# Editing a minibinder against an archaeal thioredoxin family protein

The target is a thioredoxin family protein from a Thermoprotei archaeon.

Target sequence, possibly one domain of the protein: MVKIIEIIGSEPPCPKCRATYKIVEEVVKDLGINVRVEKRSATSREVISKYGIVITPAIAIDGVLKIIGRVPTKKEVLDLLSSN

Starting binder sequence: WEQLLRIFERAAEQMIAAAPGDDDEEDEDLQHDFLNFLAQLEVVVEMKLPPRKARRVLRHVRFAKRIARQRHSRRFLRRLIRRFIRRLRRLRL

Predicted starting complex, target first:
Amino acid sequence: MVKIIEIIGSEPPCPKCRATYKIVEEVVKDLGINVRVEKRSATSREVISKYGIVITPAIAIDGVLKIIGRVPTKKEVLDLLSSN
Amino acid sequence: WEQLLRIFERAAEQMIAAAPGDDDEEDEDLQHDFLNFLAQLEVVVEMKLPPRKARRVLRHVRFAKRIARQRHSRRFLRRLIRRFIRRLRRLRL
């Protein structure tokens, strides 16, 4: 069961980052699951220490980068949140 | 420095690969990605390098930012990214 999804974006958010936020929130709502959704800045020290330099938008599931540098499809997000 | 440089080179290669084509069309996505890359590189340099060495790298970052903020073709931006990495490679830190 997925415990946390981190959406790593630019500041200010680009259109791709905004689209990614919307898709993830929509899927979480549709599934009705109890997962932490965290919006992270690619330039924060925490993100850089953990993930290094990443091309935004990026998605990490339970601390593991799964999608880097592109907007995921709704199906991809569903699949990521539905797996162990 | 050598380890940091390899990280910067890999990220730059990913950026260029995500924006294929060598045309004269403006590419706002690549421009945004490069500016964001420079912002992230700035943080890494400030975290990992002594202030004197960091200032030498940050001079190149500020110059690259000034150019990148202007409107440029995808072809020019891809060259600018490669040139920036090449300049960093020449630094003796």

All structures and outcomes here are computed predictions, judged at the binding interface, and none is measured.

1. The first mutant carries the binder edits Q14R, Q40I and M47R. In helix 1, Q14 grazes target I55. In helix 2, M47 rests on target R45, while Q40 lies against target A42, T43 and I53 and hydrogen-bonds to the backbone of V54. Predicted affinity decreases sharply, and the binder has no reliable placement. Isoleucine cannot make that hydrogen bond, a plausible cause, though either arginine could contribute.

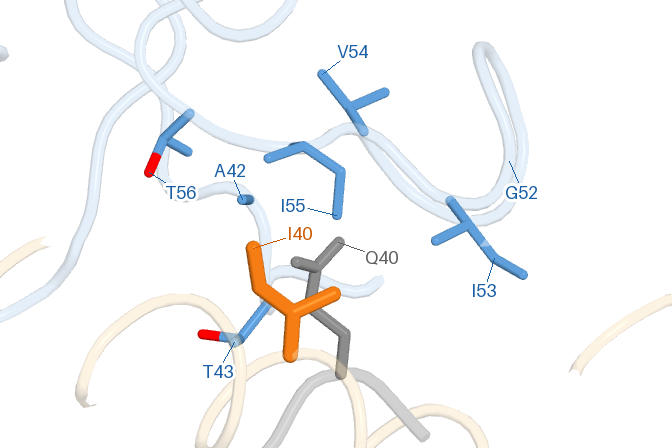
Q40I, with the old side chain in gray, the new one in orange, and target residues including A42, T43, I53 and V54 in blue. Only one of the repeated predictions is pictured each time, with dashes for its possible hydrogen bonds; the text counts only contacts that most of the models share.

2. Next come I7F, N36L and Q40V. Binder I7 has no lasting target contact, N36 brushes target S10, A42, T43, V54 and T56, and Q40 bonds to the target backbone. The mutant is computed to be highly unfavorable. No convincing complex emerges, perhaps because hydrocarbon replaces the polar amides on this face of helix 2.

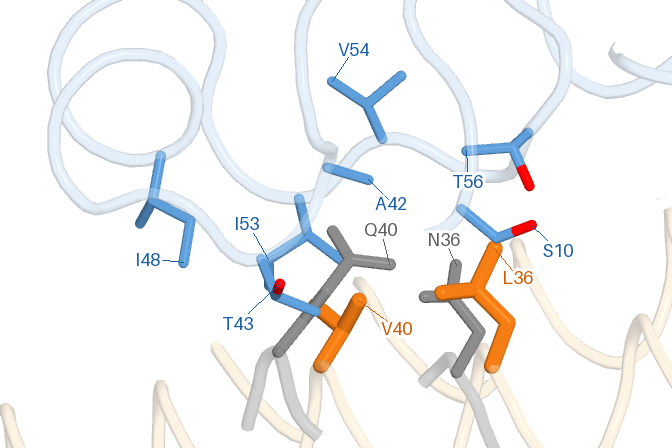
Q40V and N36L beside target S10, A42, T43, V54 and T56.

3. A39D puts an acid on helix 2, where alanine just reaches target T43. Computed binding is essentially unchanged, and the starting design remains the incumbent. Aspartate touches T43 just as lightly, suggesting a position at the rim of the interface.

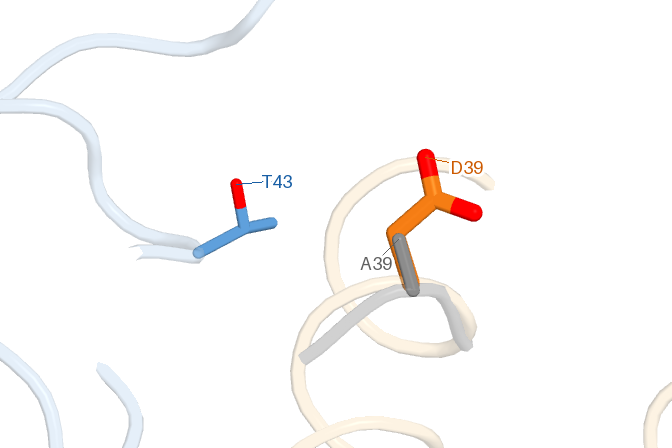
A39D next to target T43.

4. F8Y adds a hydroxyl to a ring resting on target I53, and Q40E turns the amide bonded to target V54 into an acid. Computed binding goes down steeply, leaving no dependable bound arrangement. Glutamate has glutamine's shape but carries a charge and lacks its hydrogen-bond donor. That may be the problem, although the tyrosine's effect cannot be separated.

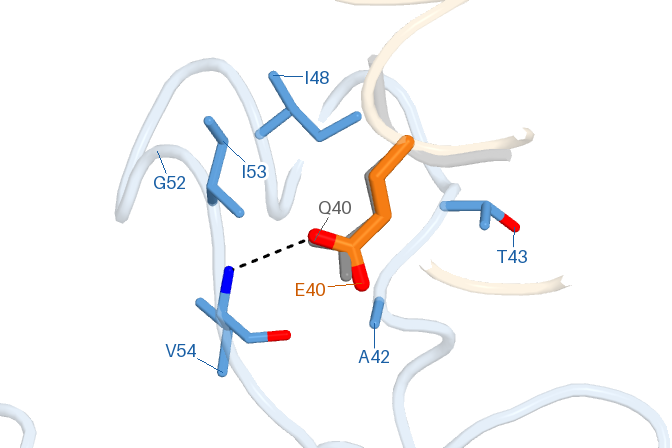
Q40E among target A42, T43, I53 and V54.

5. A39G and L41I alter helix 2 residues that skim target T43 and I53, respectively. Predicted affinity holds about level, and neither edit is kept. Both contacts stay faint, which fits peripheral roles. Binder M47 also picks up target S49, with no evident benefit.

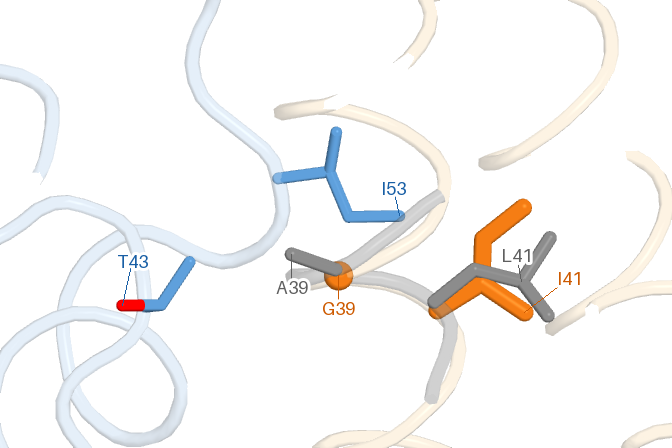
A39G and L41I with target T43 and I53.

6. V44M lengthens a helix 2 side chain that sits against target I48 and I53. The modelled interface improves greatly, and this mutant becomes the incumbent. M44 lies against target I48 and G52, and binder I7 now settles onto target I53. Glycine leaves room on a surface, and flexible methionine probably reaches into space that valine cannot. Methionine also tends to suit a helix better.

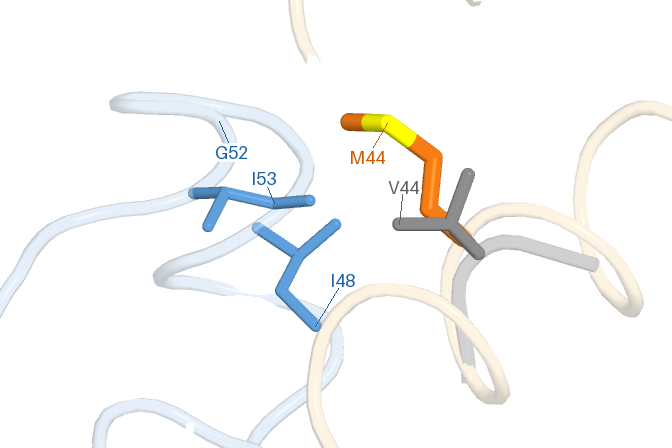
V44M beside target I48, G52 and I53.

7. With M44 in place, the next edits are I7L and M47F. Binder I7 contacts target I53, and M47 now spans target R45, I48 and S49. This mutant is expected to be a much weaker binder. L7 makes no persistent contact, and F47 keeps only R45. Both replacements are hydrophobic, so shape seems to matter beyond greasiness, though either edit could dominate.

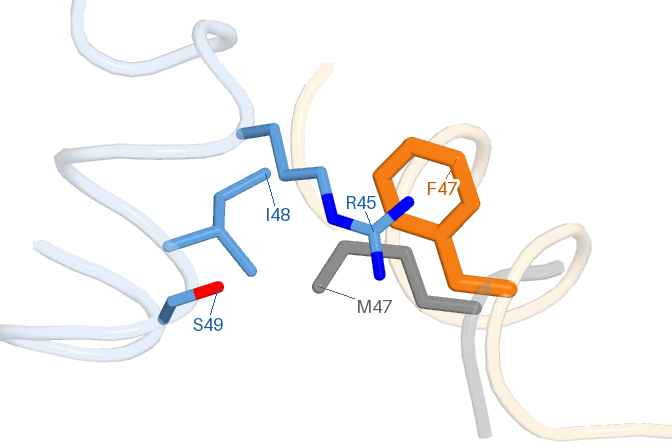
M47F with target R45, I48 and S49.

8. F37H exchanges the helix 2 phenyl ring that leans on target I53 for a smaller, polar ring. The modelled interface deteriorates badly. Histidine still meets I53, but binder N36 loses a hydrogen bond to target T56. The likely explanation is that histidine partners the nonpolar isoleucine poorly and unsettles its own neighbor.

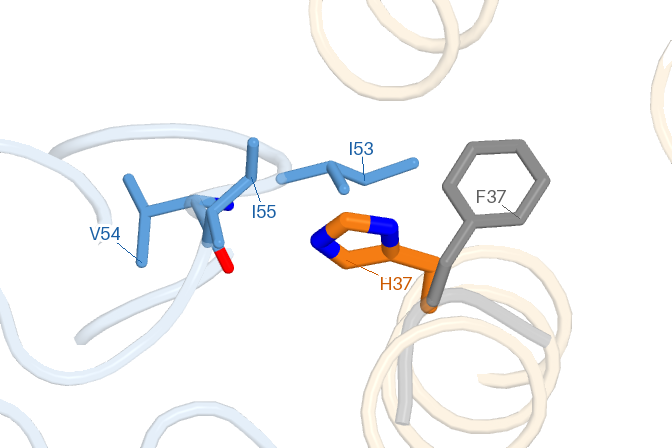
F37H near target I53, V54 and I55.

9. Q40N shortens the amide that reaches the backbone of target V54, while L41D puts a charge where leucine grazes target I53. Predicted affinity decreases drastically, and the binder's position on the target becomes uncertain. Asparagine may fall short of the backbone, and aspartate may be costly beside a hydrophobic surface.

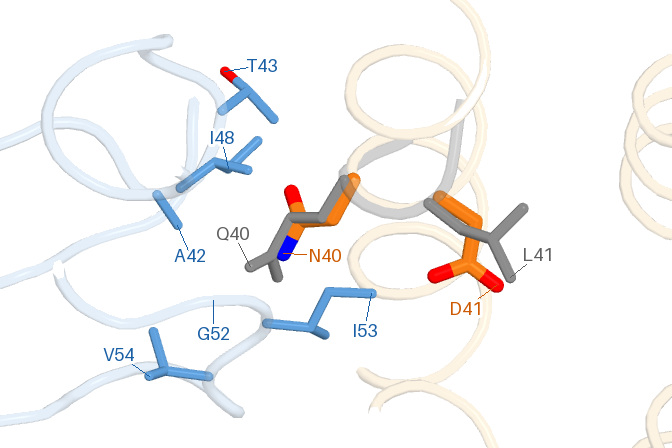
Q40N and L41D, laid onto the earlier design's pose, with target A42, T43, I53 and V54.

10. M47W places a bulky indole where methionine lies across target R45, I48 and S49. The edit is computed to be unfavorable. Tryptophan keeps those partners, yet the hydrogen bond from binder N36 to target T56 disappears. The rigid ring may shift how helix 2 sits, with effects several turns away.

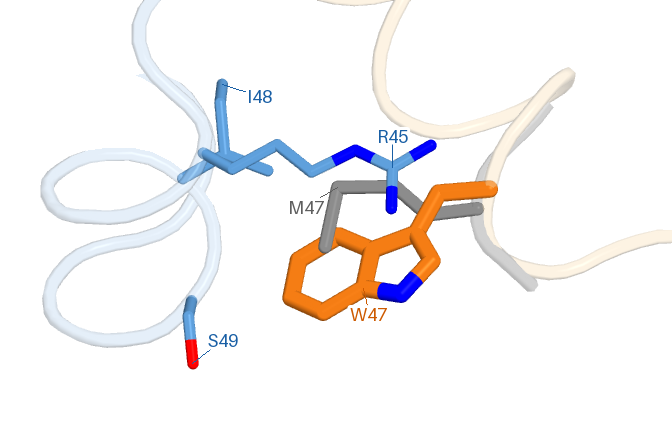
M47W against target R45, I48 and S49.

11. Q40Y, on its own, replaces the glutamine that nestles among target A42, T43 and I53 and bonds to V54. Computed binding goes down dramatically, with no trustworthy pose to inspect. Here position 40 alone is responsible. Tyrosine is probably too large for the site and unable to reproduce glutamine's hydrogen-bond geometry.

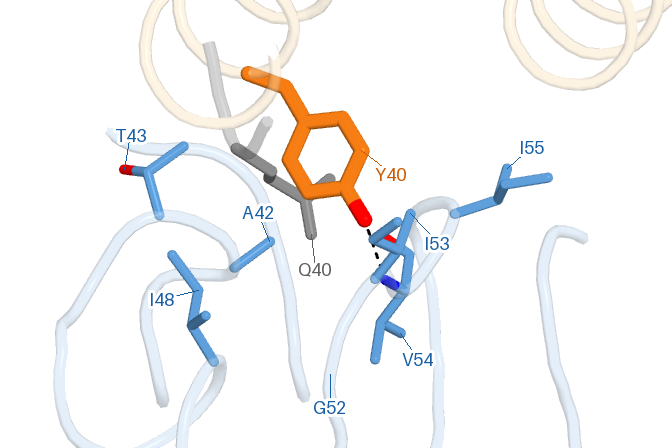
Q40Y surrounded by target A42, T43, I53 and V54.

12. A18L in helix 1 and L58K in helix 3 change residues that have no regular contact with the target. Predicted affinity increases, and both edits join the incumbent. L18 reaches target I55 and G69, while K58 still has no steady partner there. Extra hydrophobic coverage by leucine is the likelier reason, but neither edit is tested alone.

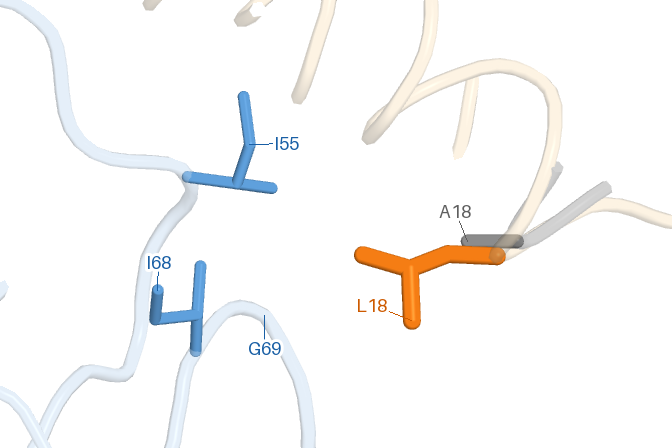
A18L beside target I55, I68 and G69.

13. This mutant combines F8A, L41V and K48R. Binder F8 presses on target I53, L41 brushes it, and K48 has no consistent target contact. The result is expected to be a stronger binder and becomes the incumbent. A8 and V41 touch I53 only lightly, and R48 gains no partner, so the contacts do not explain the gain. Smaller side chains might let the helices settle more comfortably.

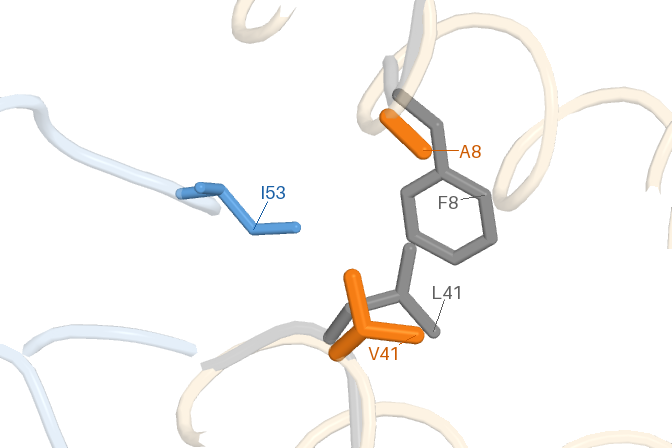
F8A and L41V with target I53.

14. A8F restores the ring where alanine skims target I53, and L93Q changes the binder's last residue, which has no stable target contact. Computed binding goes down. Yet F8 rests on I53 again, binder D33 forms a salt bridge with target K16, and binder M44 regains target G52. These added contacts do not account for the decline. The result fits a preference for alanine at position 8, although L93Q could also matter.

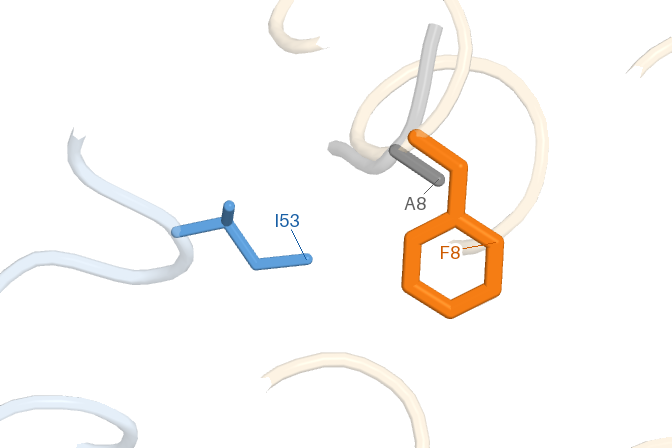
A8F next to target I53.

15. I7Q, M15V and N36H come together. Binder I7 and M15 lie on target I53 and I55, respectively, and N36 lightly meets the target patch around S10, T43 and T56. The modelled interface deteriorates severely. Q7 only grazes target G52 and I53, while V15 retains I55. H36 presses against S10 and T43, and binder Q40 loses its packing with T43. Histidine may crowd that glutamine, and reduced hydrophobic contact at position 7 may add to the cost.

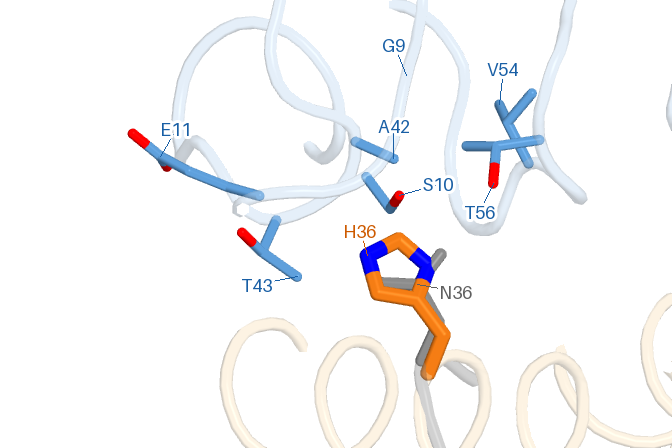
N36H among target S10, A42, T43, V54 and T56.

16. N36F, F37M and M47N all fall on helix 2. N36 brushes the target around S10 and T56, F37 leans on target I53, and M47 covers target R45, I48 and S49. The combination is computed to be strongly unfavorable. F36 sits firmly against target S10, A42, T43 and T56, but M37 scarcely reaches I53, and N47 only skims R45 and I48. The loosened packing, excess bulk at position 36, or both could be responsible.

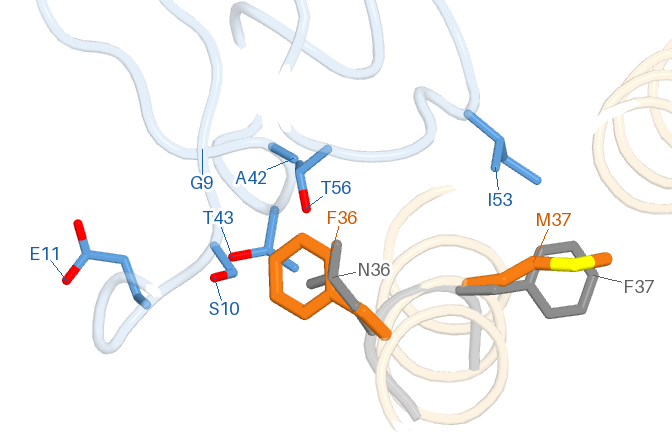
N36F and F37M with target S10, A42, T43, I53 and T56.

17. D24N removes a charge from a binder loop residue with no sustained target contact. Predicted affinity stays about the same, and the incumbent stands. Asparagine does not engage the target either, so this charge appears to matter little to the interface.

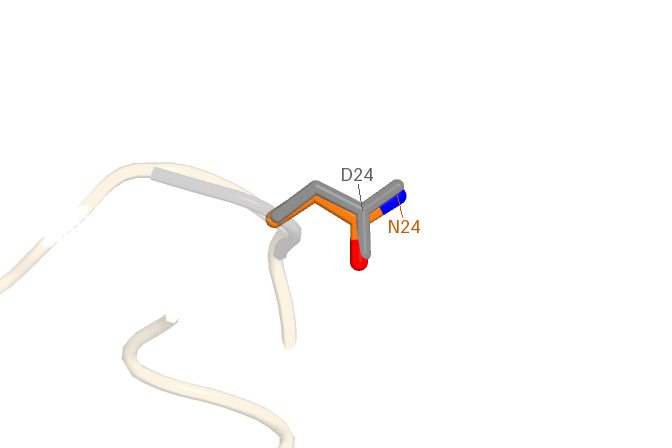
D24N, with no target residue close enough to be drawn.

The best design overall is mutant 13, which carries F8A, A18L, L41V, V44M, K48R and L58K. It is predicted to bind far better than the starting design, and its interface is modelled with confidence.

Final binder sequence: WEQLLRIAERAAEQMIALAPGDDDEEDEDLQHDFLNFLAQVEVMVEMRLPPRKARRVKRHVRFAKRIARQRHSRRFLRRLIRRFIRRLRRLRL

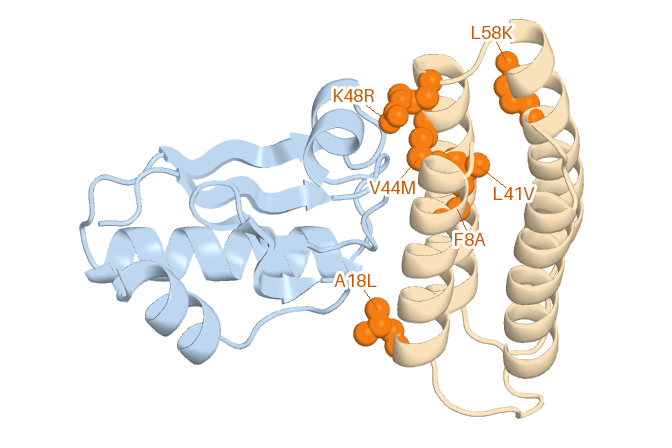
The whole final complex, with the target in pale blue, the binder in pale orange, and side chains that differ from the start as orange spheres.

The predictions favor a binder that covers target I48, I53 and I55 with well-fitted hydrophobic side chains. Binder I7, A11 and F37 gather on target I53. Binder V43 meets target I48, and M44 bridges I48 and I53 in the final design. Methionine at 44 is the clearest gain from a single edit, and at 47, across target R45, I48 and S49, methionine is preferred to tryptophan. Binder M15, L18 and D33 cover target I55, with the leucine extending to G69.

The predictions also favor keeping particular polar side chains. Binder Q40 hydrogen-bonds to the backbone of target V54, and every mutant that replaces it loses a reliable pose, although only Q40Y isolates the position. Binder H32, never edited here, bonds to target S10 and rests on C14. Asparagine looks safest at binder position 36, though its replacements all come with other edits.

On the binder, the changes to avoid are replacing Q40, putting histidine at 37 and, with less certainty, placing rings at 36 or 47 or giving up isoleucine at 7. Positions 24 and 39 tolerate the edits tried, and position 8 does not appear to need a large side chain. Added contacts alone do not ensure higher predicted affinity for this target.